Engineer: The target is a winged helix-turn-helix domain from Bacteroidota: MENKKRYYLALSKNSGRLNELDLGEILGFEDNETMQIITQLLSEHKIEYYEKGRCNYIIMKGFRGKNRKVYLY

The starting design is an 86-residue minibinder: SEEIEILRGIAKVLLRRIREAVEQGKVDDIREDLVNVLDSIADSLKTLDEELYSKAKEVRDRVEKVSAEEVRRAILEFVREALARL

Modelled complex:
């Protein structure tokens, strides 16, 4: 599976629980690779900045599903 | 599956962090944070291990009700069991 797709899946399962860099580390990414992937996902409009959580990025509202939690701390 | 491995990784990081928090912190100063992290751990465990999920919720429900020493003991015991099974 492509690293961008792996990271997108991880974001969808993270629901804001881990910071974006910590999440990348779980997948074996260096911080700069994680940020490059985030930049690509932002440019593709698949994720958005979300300043009220431990993770600064979340899946776009229409893709999160109606029953998923977003952890805000 | 990759989804399962991602959820397992998230759970393990959170478990290690809550262990560190109760070992180094003053429980009375962080009770709300402990509740929130235990909720996050439980949500990570829900599809991985239903028994561990239930235990996380039980510990979480006690955090605001019992002494700081009892909170620390309960969390450390739960973390030890969860890390051994994950």
């Amino acid at each position: 599976m492509e690293n961008k797709k792996r990271y997108y899946l991880a974001l969808s399962k993270n629901s804001g629980r881990l910071n974006e860099l910590d999440l990348g580390e779980i997948l074996g990414f260096e911080d700069n690779e994680t940020m490059q992937i985030i930049t690509q996902l932002l440019s593709e409009h698949k994720i958005e900045y979300y300043e009220k959580g431990r993770c600064n990025y979340i899946i776009m509202k229409g893709f999160r599903g109606k029953n998923r939690k977003v952890y805000l701390y | 599956s990759e989804e399962i491995e991602i959820l397992r990784g998230i759970a393990k990081v959170l478990l290690r962090r809550i262990r560190e928090a109760v070992e180094q912190g003053k429980v009375d100063d962080i009770r709300e944070d402990l509740v929130n992290v235990l909720d996050s751990i439980a949500d990570s465990l829900k599809t991985l291990d239903e028994e561990l999920y239930s235990k996380a919720k039980e510990v979480r429900d006690r955090v605001e009700k019992v002494s700081a020493e009892e909170v620390r003991r309960a969390i450390l015991e739960f973390v030890r069991e969860a890390l051994a099974r994950l």

How does it sit?

Analyst: The structures are models, so every effect on binding is a prediction rather than a measurement. On binder helix 1, Ile6, Ile10, Val13 and Leu14 cover a patch including target Leu9, Ala10, Leu18, Leu23, Ile26 and Leu27. Binder Glu2, Glu3 and Arg17 form salt bridges with target Arg6, Lys13 and Asp22, respectively. Helix 2 reaches target loops through Ser40, Asp43 and Ser44.

Engineer: What happens with I10Y and S40Y in the binder?

Analyst: They are predicted to be severely damaging. Ile10 originally nestles against target Asn14, Arg17, Leu18 and Leu23, while Ser40 hydrogen-bonds to target Arg54. The mutant has no reliable placement, perhaps because one or both rings are too bulky. The starting design remains the incumbent.

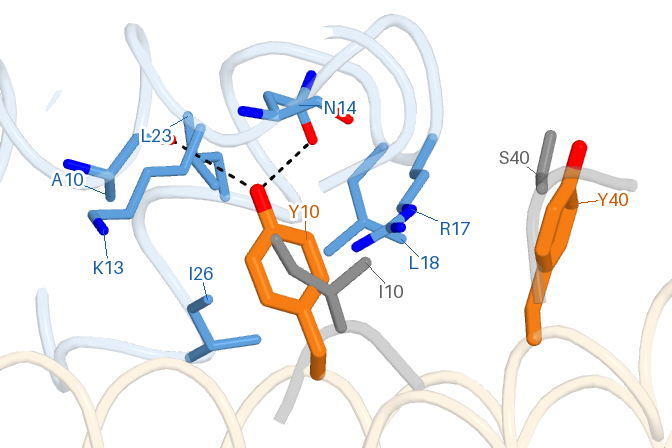
I10Y and S40Y near target Asn14, Arg17, Leu18 and Leu23, with old side chains gray, new ones orange and target residues blue. Each close-up shows one of several predicted models, with close polar atoms joined by dashes; the text follows the consensus of the predictions, so the two can differ.

Engineer: And E2D with I10V?

Analyst: The modelled interface deteriorates. Each side chain loses a carbon: Asp2 gives up the salt bridge to target Arg6, and Val10 keeps target Arg17 and Leu18 but loses Asn14 and Leu23. Reach seems to matter, and neither mutation is kept.

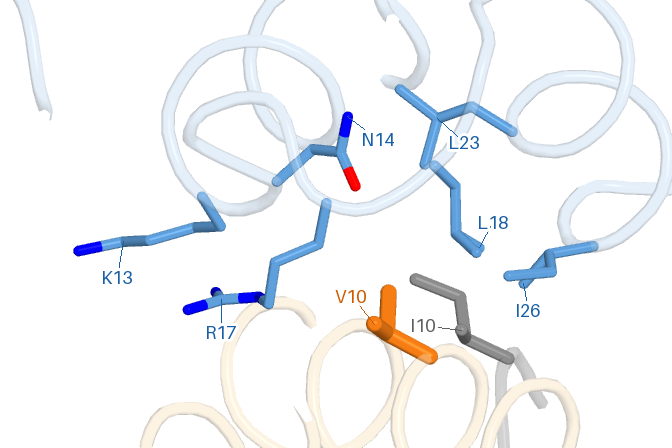
I10V beside target Asn14, Arg17, Leu18 and Leu23.

Engineer: What about R17E and S40E?

Analyst: This pair is predicted to strengthen binding and becomes the incumbent. Binder position 17 trades its salt bridge with target Asp22 for one with Arg54, and Glu40 also pairs with that arginine. The new attractions apparently outweigh placing Glu17 near the like-charged Asp22 and losing a few contacts elsewhere.

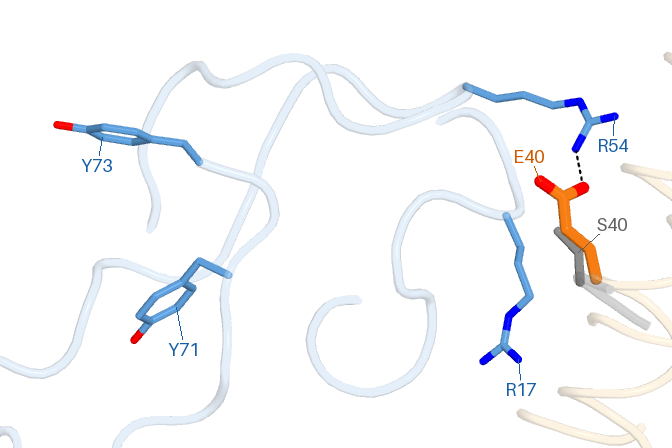
S40E with target Arg17, Arg54, Tyr71 and Tyr73.

Engineer: On that background, E3K and I10M?

Analyst: The calculation strongly disfavors them, leaving the docking uncertain and the incumbent in place. Glu3 pairs with target Lys13, which a lysine would probably repel. Flexible methionine may also fit target Leu18 and Leu23 less snugly than branched isoleucine.

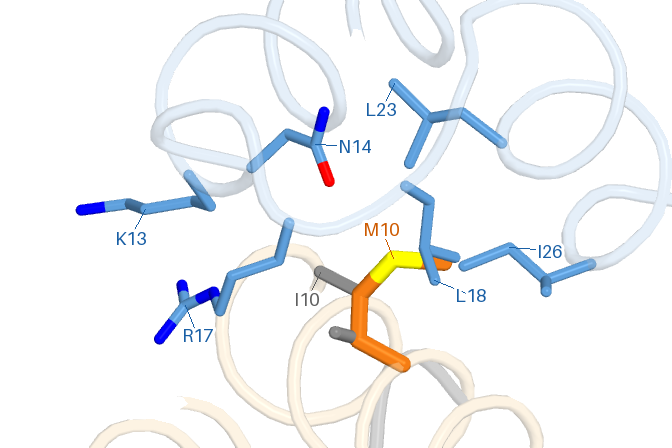
I10M laid onto the earlier design's pose, near target Arg17, Leu18 and Leu23.

Engineer: How do I6Y and E17Y fare?

Analyst: They are predicted to impair binding greatly and are dropped. Ile6 lies against target Leu9 and Ala10, where a ring may lack room, and tyrosine cannot reproduce Glu17's salt bridge to target Arg54. No dependable pose emerges to test either explanation.

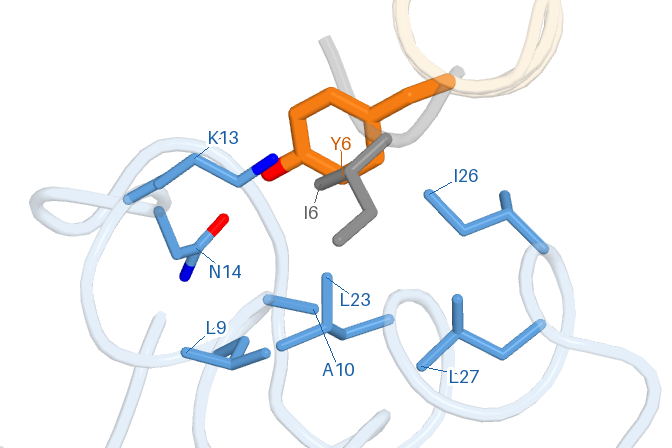
I6Y near target Leu9, Ala10 and Leu27.

Engineer: Suppose the mutations are E3Q and L14T.

Analyst: The modelled interface deteriorates sharply, with no trustworthy arrangement, so the incumbent stands. Glutamine removes the charge that pairs with target Lys13. Threonine offers less nonpolar surface than Leu14, which rests against target Arg17 and Leu18. Either could be responsible.

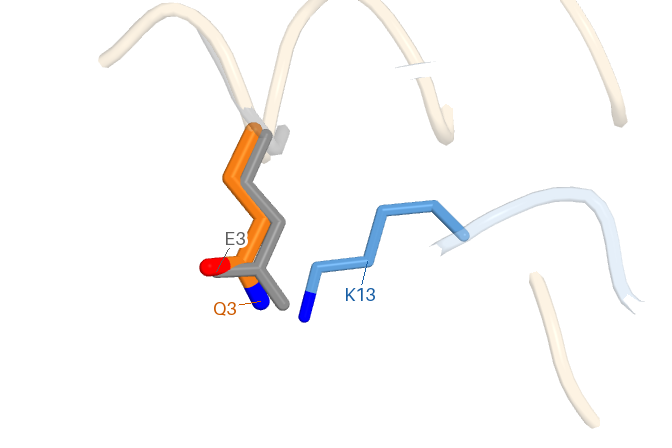
E3Q beside target Lys13.

Engineer: What does E2D do alongside L14V?

Analyst: Together they are predicted to weaken binding considerably. Asp2 again loses the salt bridge to target Arg6, while Val14 loses target Arg17 and only grazes Leu18. Both side chains appear too short, and neither carries forward.

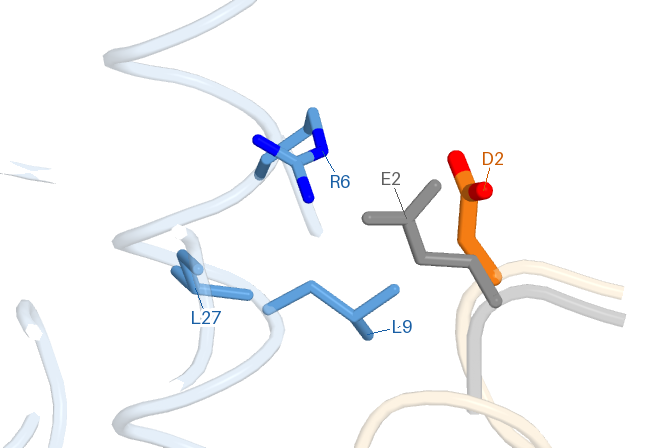
E2D near target Arg6, Leu9 and Leu27.

Engineer: And V37A with E40S, both on helix 2?

Analyst: The calculation favors this mutant, making it the incumbent. Val37 only brushes target Arg54, and Ala37 has no consistent partner. Restoring Ser40 keeps contact with target Arg17 but gives up a salt bridge to Arg54, and Ser44 loses its hydrogen bond to target Arg17. These contacts do not explain the gain.

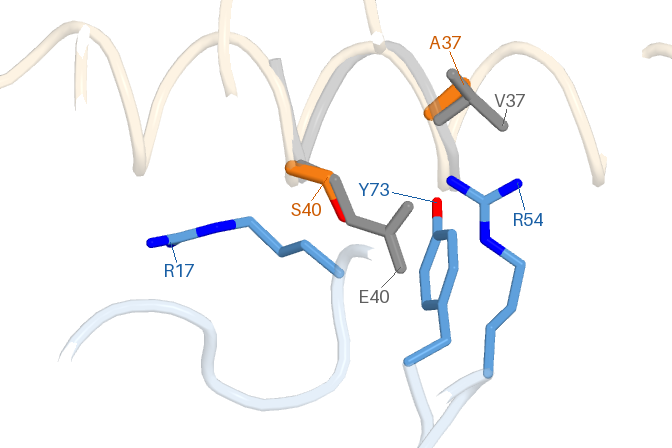
E40S and V37A with target Arg17, Arg54 and Tyr73.

Engineer: Where do I6E and L14V lead?

Analyst: They are predicted to be highly damaging and are discarded. The complex cannot be modelled with confidence. Glu6 would put a charge against nonpolar target Leu9 and Ala10, probably at a cost in lost hydration, while Val14 again shortens the side chain facing target Arg17 and Leu18.

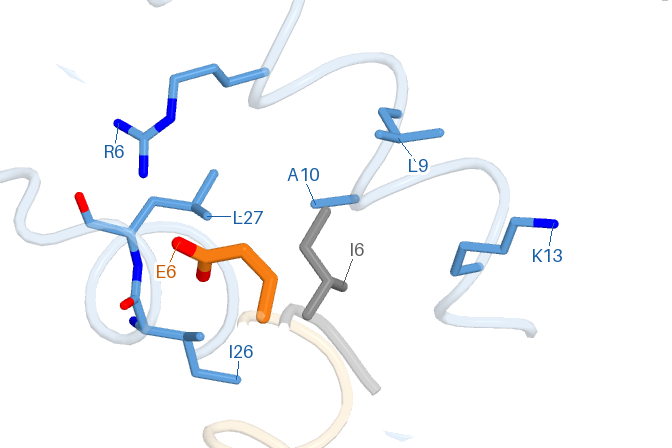
I6E laid onto the earlier design's pose, near target Leu9, Ala10 and Leu27.

Engineer: How about I10L and L14F?

Analyst: The modelled interface deteriorates greatly, so the incumbent stays. The binder shifts, and position 10 exchanges target Arg17, Leu18, Leu23 and Ile26 for Ala10 alone. Phe14 adds target Asn14 to its contacts, but Glu2 loses its salt bridge to target Arg6. Both replacements are hydrophobic, suggesting that shape matters too.

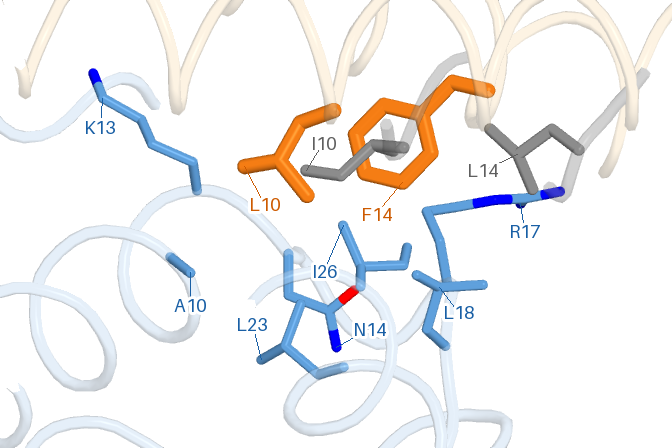
I10L and L14F among target Ala10, Asn14, Arg17, Leu18 and Leu23.

Engineer: What comes of S40D and S44D?

Analyst: They are predicted to be advantageous, giving a new incumbent. Where the serines simply touch target Arg17, each aspartate forms salt bridges with both target Arg17 and Arg68. Asp40 also makes a backbone hydrogen bond with Arg68 and contacts target Val70. Binder Asp43 loses its bridge to target Arg17, but the added negative charge seems to suit these basic loops.

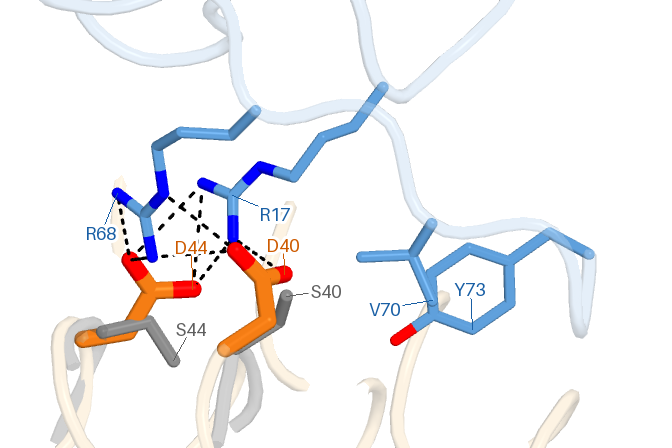
S40D and S44D with target Arg17, Arg68 and Val70, the old binder laid onto the new pose.

Engineer: From there, L7Y and E17V?

Analyst: This combination is predicted to impair binding severely and is set aside. Tyr7 leans more firmly on target Lys13 than Leu7 does. Val17 keeps contact with target Tyr73 but loses the salt bridge to Arg54, and Asp44 loses its bridge to target Arg68. Those broken charge pairs plausibly outweigh the added contacts.

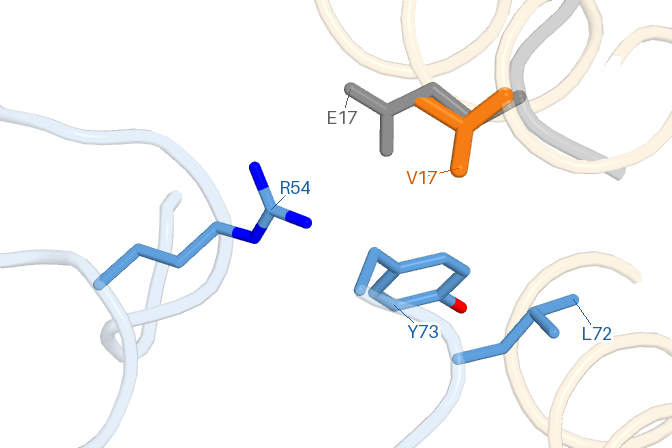
E17V near target Arg54, Leu72 and Tyr73.

Engineer: What is the effect of A21I with A37N?

Analyst: The pair is disfavored by the calculation and is not retained. Both alanines touch target Leu72 in the incumbent, whereas neither larger replacement holds a lasting contact. Asp40 also loses its salt bridges to target Arg17 and Arg68. Small side chains may let that target loop settle closer.

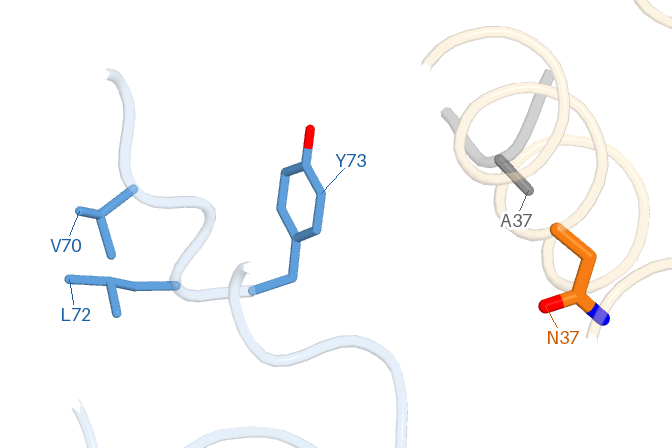
A37N near target Val70, Leu72 and Tyr73.

Engineer: And A37V with D40V?

Analyst: They are predicted to weaken binding greatly, leaving the incumbent unchanged. Val37 meets target Tyr73 instead of Leu72. Val40 touches target Arg17 and Tyr71 but cannot form aspartate's salt bridges, and Asp44 loses target Arg68 too. Nonpolar contact appears a poor substitute for charge here.

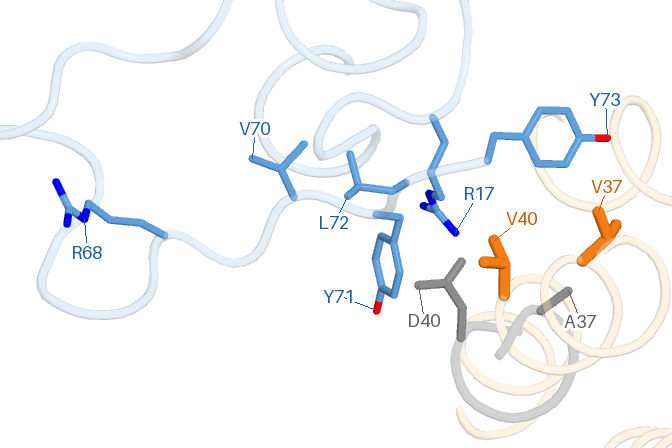
D40V and A37V among target Arg17, Arg68, Tyr71, Leu72 and Tyr73.

Engineer: What do E3I and I10V give?

Analyst: The calculation heavily disfavors them, and they are dropped. Glu3 lies against target Leu9 and Lys13, and isoleucine removes its charge. Valine trims Ile10, which now spans target Lys13, Asn14, Leu18 and Leu23. Either change might loosen helix 1, but the placement is too uncertain to tell.

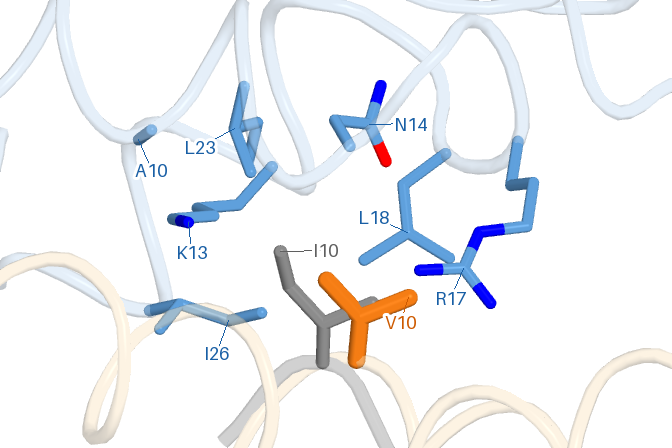
I10V laid onto the earlier design's pose, near target Lys13, Asn14, Leu18 and Leu23.

Engineer: What about I10P and D40N?

Analyst: They are predicted to be very damaging, with no credible pose, so the incumbent holds. Proline lacks the backbone NH needed for helical hydrogen bonding and could distort helix 1 where it meets target Leu18 and Leu23. Asparagine resembles Asp40 in size but lacks its charge for target Arg17 and Arg68.

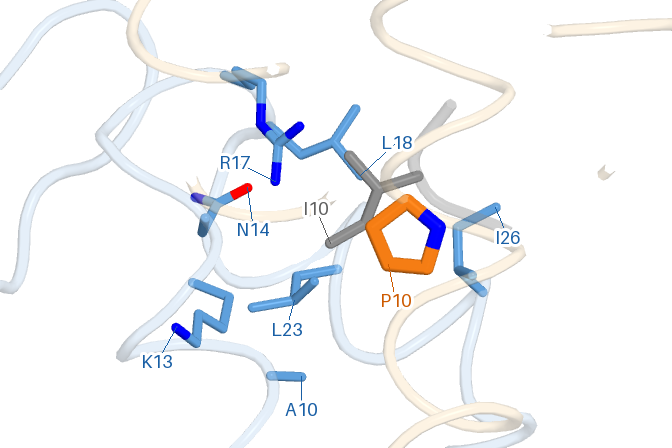
I10P near target Lys13, Asn14, Leu18 and Leu23.

Engineer: Which design comes out best overall?

Analyst: The one carrying R17E, V37A, S40D and S44D: SEEIEILRGIAKVLLREIREAVEQGKVDDIREDLVNALDDIADDLKTLDEELYSKAKEVRDRVEKVSAEEVRRAILEFVREALARL

It is predicted to bind far better than the starting design, and its interface is modelled with confidence.

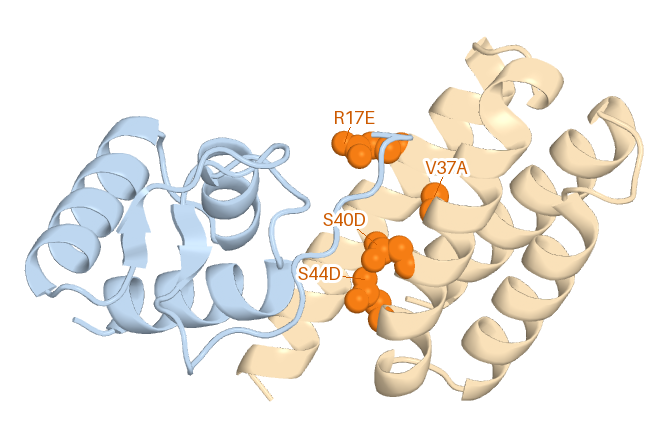
The final complex, with the target pale blue, the binder pale orange and side chains that differ from the start as orange spheres.

Engineer: So what does this target want from a binder?

Analyst: The predictions favor a closely fitted aliphatic stripe on helix 1: Ile6 against target Leu9, Ala10 and Leu27, Ile10 against Leu18 and Leu23, Val13 against Leu18 and Ile26, and Leu14 against Arg17, Leu18 and Tyr73. Around it they favor acids: binder Glu2 for target Arg6, Glu3 near Lys13, Glu17 for Arg54, and Asp40 and Asp44 for Arg17 and Arg68. Small alanines at binder positions 21 and 37 appear to suit target Leu72, which binder Ile18, Asp33 and Leu34 also touch.

Mutations come in pairs, so individual preferences are inferences. Still, the predictions argue against rings, charges, proline or altered aliphatic shapes at binder positions 6, 10 and 14, against enlarging those two alanines, and against shortening Glu2 or removing the charges facing the target's basic residues in this design.